The target is the DNA binding domain of an excisionase family protein.

Target sequence: MDEKLLYRVSDVAACLSLSRTKVYELVRSGTLPSVRIGSTRRVRGADLAAYVDSLERVSAEVLAEAVVAR

Starting antibody Fv, numbered sequentially along each chain: VH: QVQLQESGPGLVKPSETLSVTCTVSGGPIFAPNHNWGWIRQPPGKGLEWIGSINSFGFTNYNPSLKSRVTISVDTSKNQFSLKLSSVTAADTAVYYCAREYEEESLDWNKMDSILIDHWGQGTLVTVSS VL: DIQMTQSPSTLSASVGDSVTITCRASQSISDHLAWYQQKPGKAPKLLIYKASTLQSGVPSRFSGSGSGTEFTLTISSLQPDDFATYYCQQDLDTAFTFGQGTKLEIK

Folding the sequences together gives this model.
Amino acid sequence: MDEKLLYRVSDVAACLSLSRTKVYELVRSGTLPSVRIGSTRRVRGADLAAYVDSLERVSAEVLAEAVVAR
Amino acid sequence: QVQLQESGPGLVKPSETLSVTCTVSGGPIFAPNHNWGWIRQPPGKGLEWIGSINSFGFTNYNPSLKSRVTISVDTSKNQFSLKLSSVTAADTAVYYCAREYEEESLDWNKMDSILIDHWGQGTLVTVSS
Amino acid sequence: DIQMTQSPSTLSASVGDSVTITCRASQSISDHLAWYQQKPGKAPKLLIYKASTLQSGVPSRFSGSGSGTEFTLTISSLQPDDFATYYCQQDLDTAFTFGQGTKLEIK
Repeated sequence: MDEKLLYRVSDVAACLSLSRTKVYELVRSGTLPSVRIGSTRRVRGADLAAYVDSLERVSAEVLAEAVVAR
Repeated sequence: QVQLQESGPGLVKPSETLSVTCTVSGGPIFAPNHNWGWIRQPPGKGLEWIGSINSFGFTNYNPSLKSRVTISVDTSKNQFSLKLSSVTAADTAVYYCAREYEEESLDWNKMDSILIDHWGQGTLVTVSS
Repeated sequence: DIQMTQSPSTLSASVGDSVTITCRASQSISDHLAWYQQKPGKAPKLLIYKASTLQSGVPSRFSGSGSGTEFTLTISSLQPDDFATYYCQQDLDTAFTFGQGTKLEIK
């Protein structure tokens, strides 16, 4: 697997199949850490991988319970 | 200085795959903050963004076309290509290749802008039996 | 999908006039709006990005304004070279979408 060291926000959006707006929200909130190199904003590949690894899997049973409870 | 030129067959039969290649000159295709895109325009109609690819192979596709679109880059030839499968008469259009430039914002609270600042001359592709 | 709607569809004016073209987004796009000029048989040319920033080499008689959902392109003191079709485009999210165009014709 070819792992990149630094990603643009637009690269992250394409990679995760999310909108740029959503990735920007994640970056702005600190949920997805980012770095600045001069005037450029980047996401470290390690932080991107850690973010993906932190996501909870959602099962059909969990979704059905959540719908009923609300 | 960057120049873009489309090439490919001008006529494609229905149900076949439309293929257009863009040759980039005046600069390397692998460059920071650049994406390479395709836009089409049916005769007498408006502009429709098809998708883009960066030099790392990450793609974004228009959801309305996504199931039929493949965009690829050949860095050794300094080219990128569009394939659109299962074409119909509705896919008859002038196809433009273009450079998408990301202008980075210094303001941490603002998103970067994406500018389509260089366009090829366009090539008409007609879908006809 | 963010829909972009331009008005008017066609605009007639004379050399020396000032004209305004309006673009509306179906949801807020902040200042993520660009304007393009296209002449018959030619590719579009970027005029303005970030709603109001003039692209290098574009005459100062072109100006843009707006934020959120409503945007305008103003061309002051029209020249013969300005009779063309104009498109707005949002770059907030993919898919990038264009307005349907405004044809500026000589009266």

All structures and binding effects here are predicted by computation, and none is measured in an experiment.

The first mutant, heavy-chain E102I in CDR-H3, is a poorer predicted binder than its parent, the starting design. The glutamate forms a salt bridge with target R8 and a hydrogen bond with target S10. Isoleucine can do neither, which is a likely reason for the drop, although the mutant cannot be placed on the target reliably enough to read its contacts. The parent keeps E102.

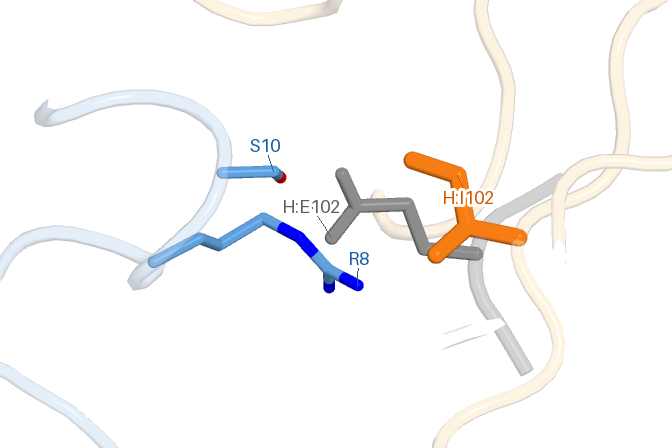
Heavy-chain E102I beside target R8 and S10, with the old side chain in gray, the new one in orange and target residues in blue. Dashes in these pictures mark polar contacts in a single prediction; a bond that most other predictions lack is treated as absent in the text.

At the same position, heavy-chain E102Q is predicted to be deleterious. Glutamine has nearly the shape of glutamate and can still form hydrogen bonds, but it has no charge to pair with target R8. Again the modelled complex is too uncertain to interpret. Since both a hydrophobic and a polar replacement fall short, we can infer that the negative charge matters, and E102 stays.

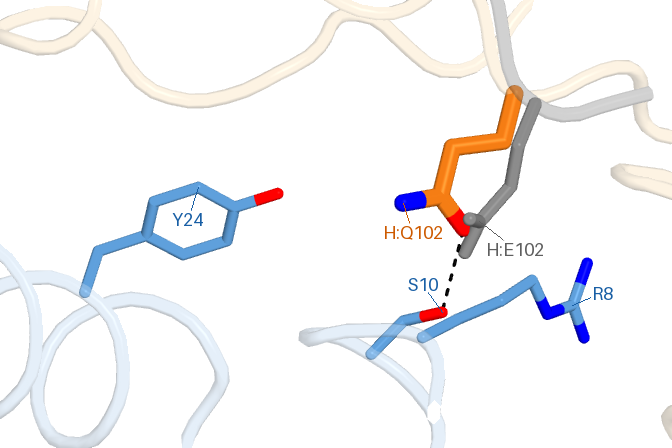
Heavy-chain E102Q with target R8, S10 and Y24.

Heavy-chain N60H, in CDR-H2, is predicted to be neutral. The asparagine only grazes A14 on a target helix, whereas the histidine ring rests against it. Heavy-chain F58 also picks up a contact with target M1. Extra contact is not automatically useful, and a little more against a small alanine seems to count for little. The change is not carried forward.

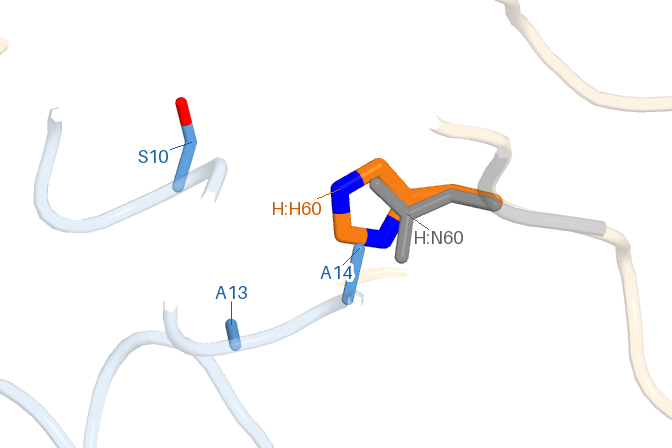
Heavy-chain N60H with target S10, A13 and A14.

Heavy-chain S105W, in CDR-H3, underperforms in silico. The serine just brushes S39 in a target loop, and the much larger tryptophan does no more. The contacts leave the loss unexplained, though a bulky ring with nothing to nestle against may suit this part of the CDR poorly. S105 is retained.

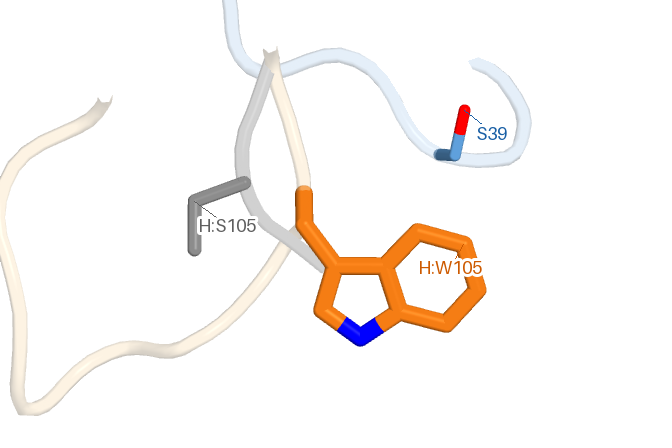
Heavy-chain S105W near target S39.

With heavy-chain D112N, also in CDR-H3, the mutant is a far better predicted binder. The aspartate makes a backbone hydrogen bond to target R20 but forms no salt bridge with it. Asparagine keeps that bond and adds backbone and side-chain hydrogen bonds to Y24, one turn along the same target helix. A plausible reading is that a neutral amide, which can donate as well as accept hydrogen bonds, fits here better than a carboxylate with no charged partner. This mutant becomes the parent.

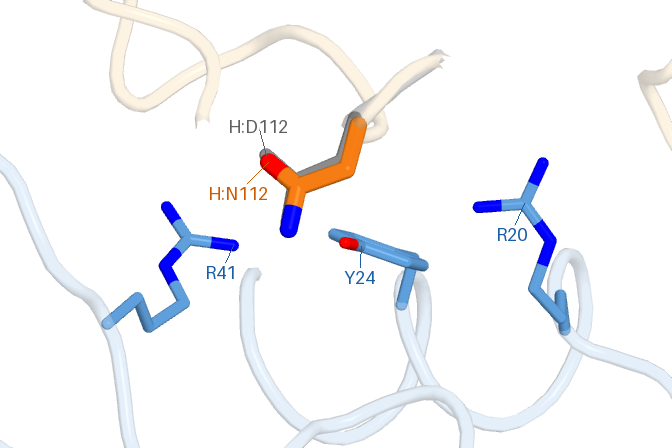
Heavy-chain D112N with target R20, Y24 and R41.

The double change heavy-chain G57N/I114L is expected to hurt. Position 57, in CDR-H2, has no consistent contact with the target as either glycine or asparagine. At position 114, in CDR-H3, leucine lies against target R20 just as isoleucine does. The visible loss is elsewhere: light-chain D93 gives up its hydrogen bonds to the target backbone at R20 and T21 and to the T21 side chain. Either change might shift the loops enough to cause this, so we cannot single one out. Neither is kept.

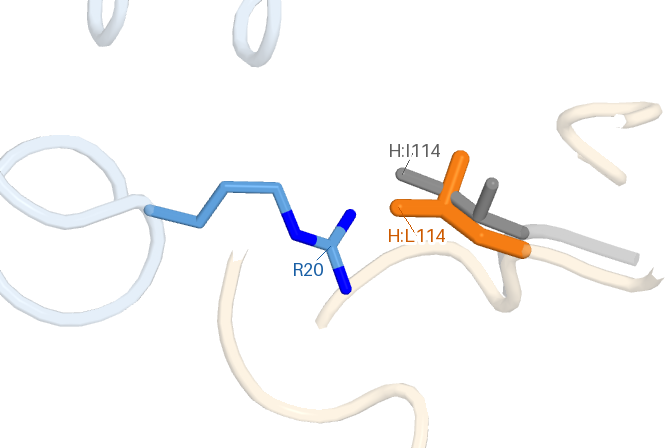
Heavy-chain I114L beside target R20.

Heavy-chain D107G together with light-chain D91K gives a poorer predicted binder. In CDR-H3, D107 has no lasting target contact, and the glycine only skims target R36. In CDR-L3, lysine preserves the backbone hydrogen bond that D91 makes to target R20, while elsewhere heavy-chain N33 loses its hydrogen bond to target R42. The pair removes acidic groups and adds a basic one opposite an arginine-rich surface, which may be unfavorable, and glycine may also loosen the loop. These effects cannot be separated, and the parent is unchanged.

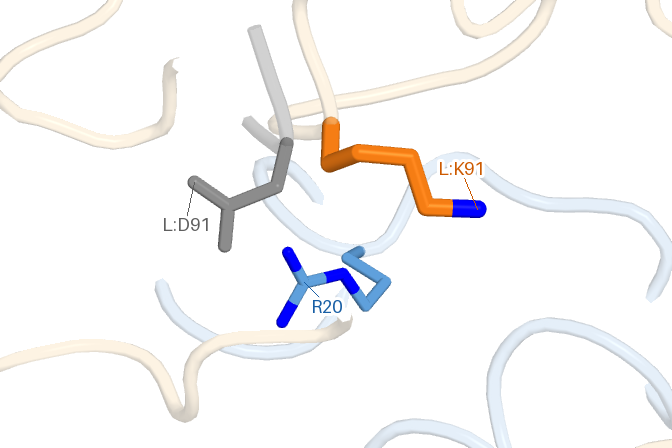
Light-chain D91K beside target R20.

Heavy-chain N35D/F56D outperforms the parent in silico. In CDR-H1, the hydrogen bond from N35 to target R8 becomes a salt bridge. In CDR-H2, F56 lies against target K4, Y7 and D11, whereas the aspartate keeps only the K4 packing and adds a salt bridge to that lysine. Both new carboxylates sit near target D11, a possible source of repulsion that the new charge pairs apparently outweigh. This mutant alone cannot tell us which change matters more, and both pass into the new parent.

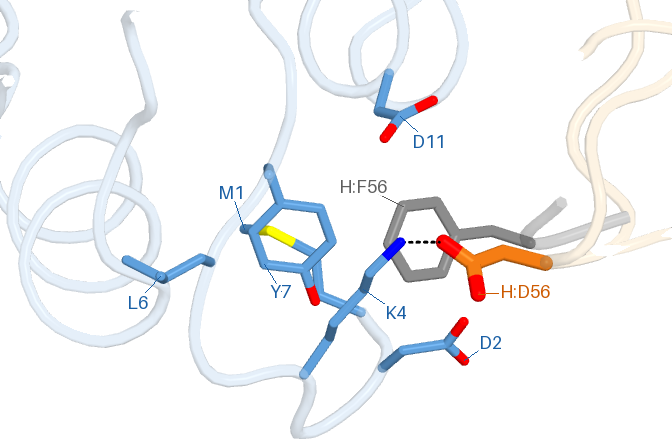
Heavy-chain F56D with target M1, D2, K4, L6, Y7 and D11.

The reversion heavy-chain D56F is predicted to be neutral. Phenylalanine gives up the salt bridge with target K4, removes a like charge from beside target D11, and again rests on K4, Y7 and D11. Charge pairing and aromatic packing thus seem about equally good here. Because this mutant still carries heavy-chain D35, it also suggests that N35D supplies most of the preceding gain. The parent keeps D56.

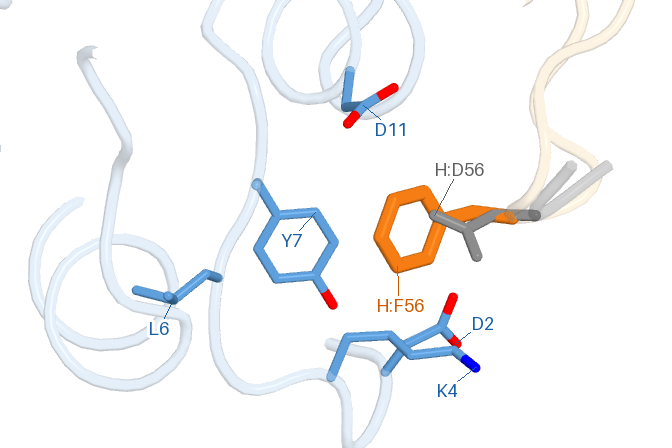
Heavy-chain D56F with target D2, K4, L6, Y7 and D11.

Shortening a CDR-H3 side chain with heavy-chain L106A is expected to make little difference. Although the leucine packs against target S39 in the starting design, it makes only glancing contact in the current parent. Alanine is similarly marginal, brushing target R36 and S39. The leucine side chain therefore appears to contribute little, but with no gain from trimming it, L106 remains.

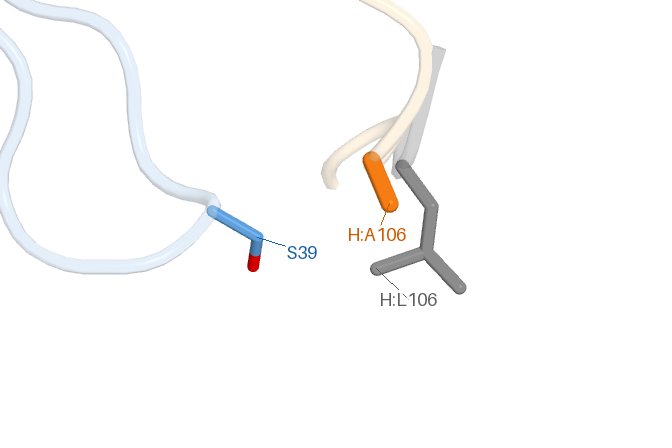
Heavy-chain L106A near target S39.

Light-chain L92D, in CDR-L3, is predicted to be deleterious. The leucine makes a backbone hydrogen bond to target R20, while the aspartate is left only faintly in contact with R20 and T21. Light-chain D91 gains a salt bridge with R20, and light-chain T94 now meets target S19. However, light-chain D93 loses its hydrogen bonds to the backbone of R20 and T21, and heavy-chain M111 no longer packs against T21. The added acid seems to rearrange the loop at a cost that the new salt bridge does not repay, so L92 stays.

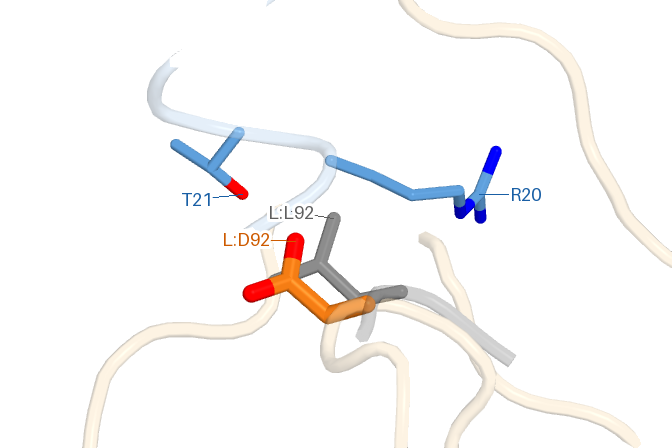
Light-chain L92D with target R20 and T21.

Heavy-chain N60T/N112D underperforms the parent in silico. Threonine at position 60 grazes target A14 much as asparagine does. At position 112, the parent's asparagine makes backbone hydrogen bonds to target R20 and Y24, and aspartate retains only the bond to R20. New contacts appear, including a salt bridge from heavy-chain E102 to target R20 and a hydrogen bond from heavy-chain E104 to target T40, but they do not compensate. Given the effect of D112N alone, its reversal is the probable cause, though N60T could contribute. Both changes are dropped.

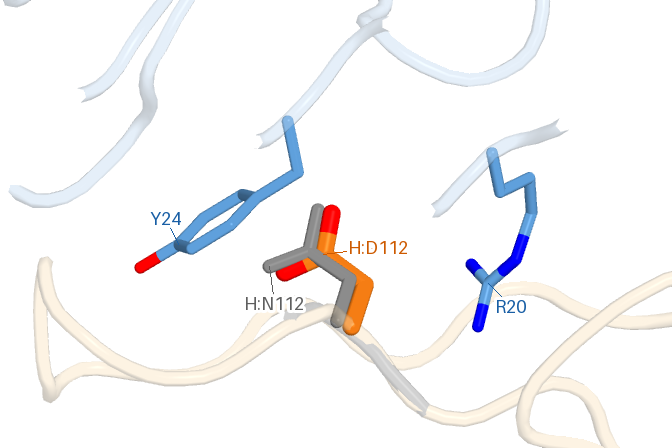
Heavy-chain N112D with target R20 and Y24.

Enlarging a CDR-H3 side chain with heavy-chain M111W is expected to hurt. Methionine lies across R20, T21 and Y24 on the target helix, whereas tryptophan keeps T21 and Y24 but loses R20. Heavy-chain N109 also loses its backbone hydrogen bond to target R28, although light-chain D93 gains packing against target S19 and R20. A flexible chain probably follows this surface better than a broad, rigid ring. The parent keeps M111.

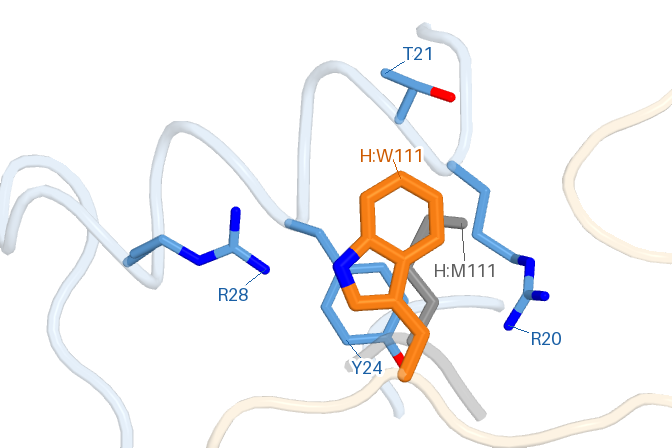
Heavy-chain M111W with target R20, T21, Y24 and R28.

Heavy-chain N60W/E104L is a far poorer predicted binder. Tryptophan packs against target A14, which the asparagine hardly reaches. In CDR-H3, leucine preserves the packing of E104 against T40 on a target strand but cannot form its salt bridge with target R42. The hydrogen bond from heavy-chain E102 to target S10 disappears too. The lost charge pair is a natural suspect, since histidine at position 60 is tolerated, but tryptophan is larger and neither change is tested alone. Neither is adopted.

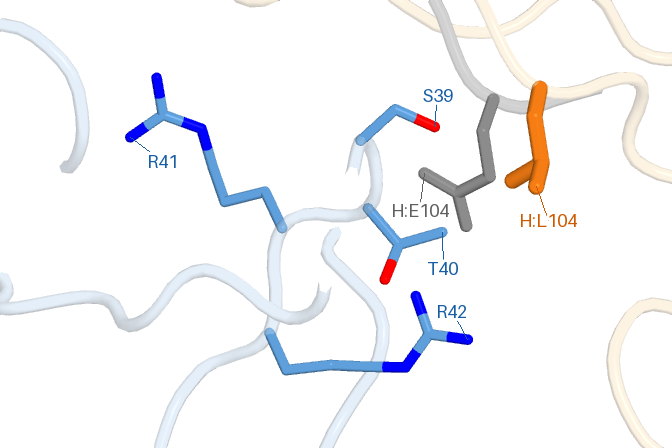
Heavy-chain E104L with target S39, T40, R41 and R42.

Heavy-chain W108M, in CDR-H3, is predicted to be neutral. Tryptophan lies against the target strand residues R36 and R41 and makes a backbone hydrogen bond to R41. Methionine keeps that bond and the R36 packing, while the R41 packing and the backbone bond from heavy-chain N109 to target R28 are lost. The aromatic ring appears dispensable, perhaps because the retained contacts matter more. W108 stays in the parent.

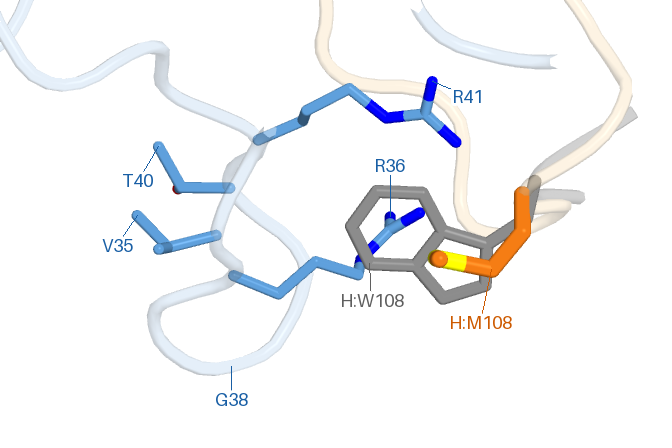
Heavy-chain W108M with target V35, R36, G38, T40 and R41.

The best design overall carries heavy-chain N35D/F56D/D112N and an unchanged light chain. It is a far better predicted binder than the starting design, with moderate confidence in its modelled interface.

Final sequence: VH: QVQLQESGPGLVKPSETLSVTCTVSGGPIFAPNHDWGWIRQPPGKGLEWIGSINSDGFTNYNPSLKSRVTISVDTSKNQFSLKLSSVTAADTAVYYCAREYEEESLDWNKMNSILIDHWGQGTLVTVSS VL: DIQMTQSPSTLSASVGDSVTITCRASQSISDHLAWYQQKPGKAPKLLIYKASTLQSGVPSRFSGSGSGTEFTLTISSLQPDDFATYYCQQDLDTAFTFGQGTKLEIK

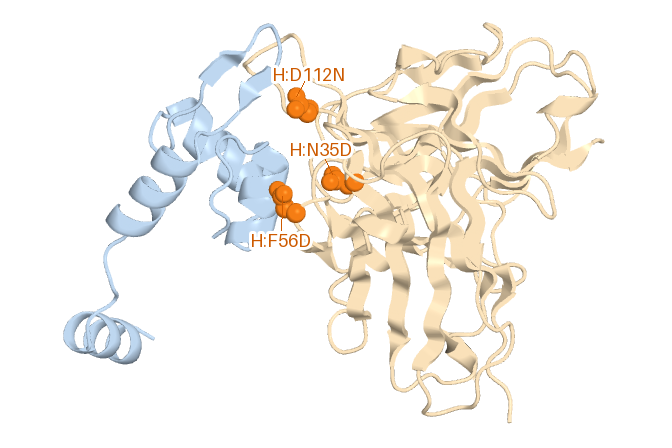
The whole final complex, with the target in pale blue, the binder in pale orange and the side chains that differ from the start as orange spheres.

For this target, the predictions favor acidic side chains placed where they pair directly with basic ones: heavy-chain E102 and probably D35 at target R8, and, less certainly, heavy-chain E104 at target R42. Along the target helix bearing R20, T21 and Y24, they favor a neutral amide at heavy-chain 112, a flexible methionine at heavy-chain 111, and a CDR-L3 that keeps L92 and the hydrogen bonds of D93. There is more freedom in the heavy chain at position 56 (aspartate or phenylalanine), 60 (asparagine or histidine), 106 (leucine or alanine) and 108 (tryptophan or methionine).

The predictions argue against removing the charge at heavy-chain 102 and against tryptophan at heavy-chain 105 or 111. They also argue against adding acid simply because an arginine is near, since aspartate fares worse at both heavy-chain 112 and light-chain 92, where backbone hydrogen bonds to the target helix seem to matter more than extra charge.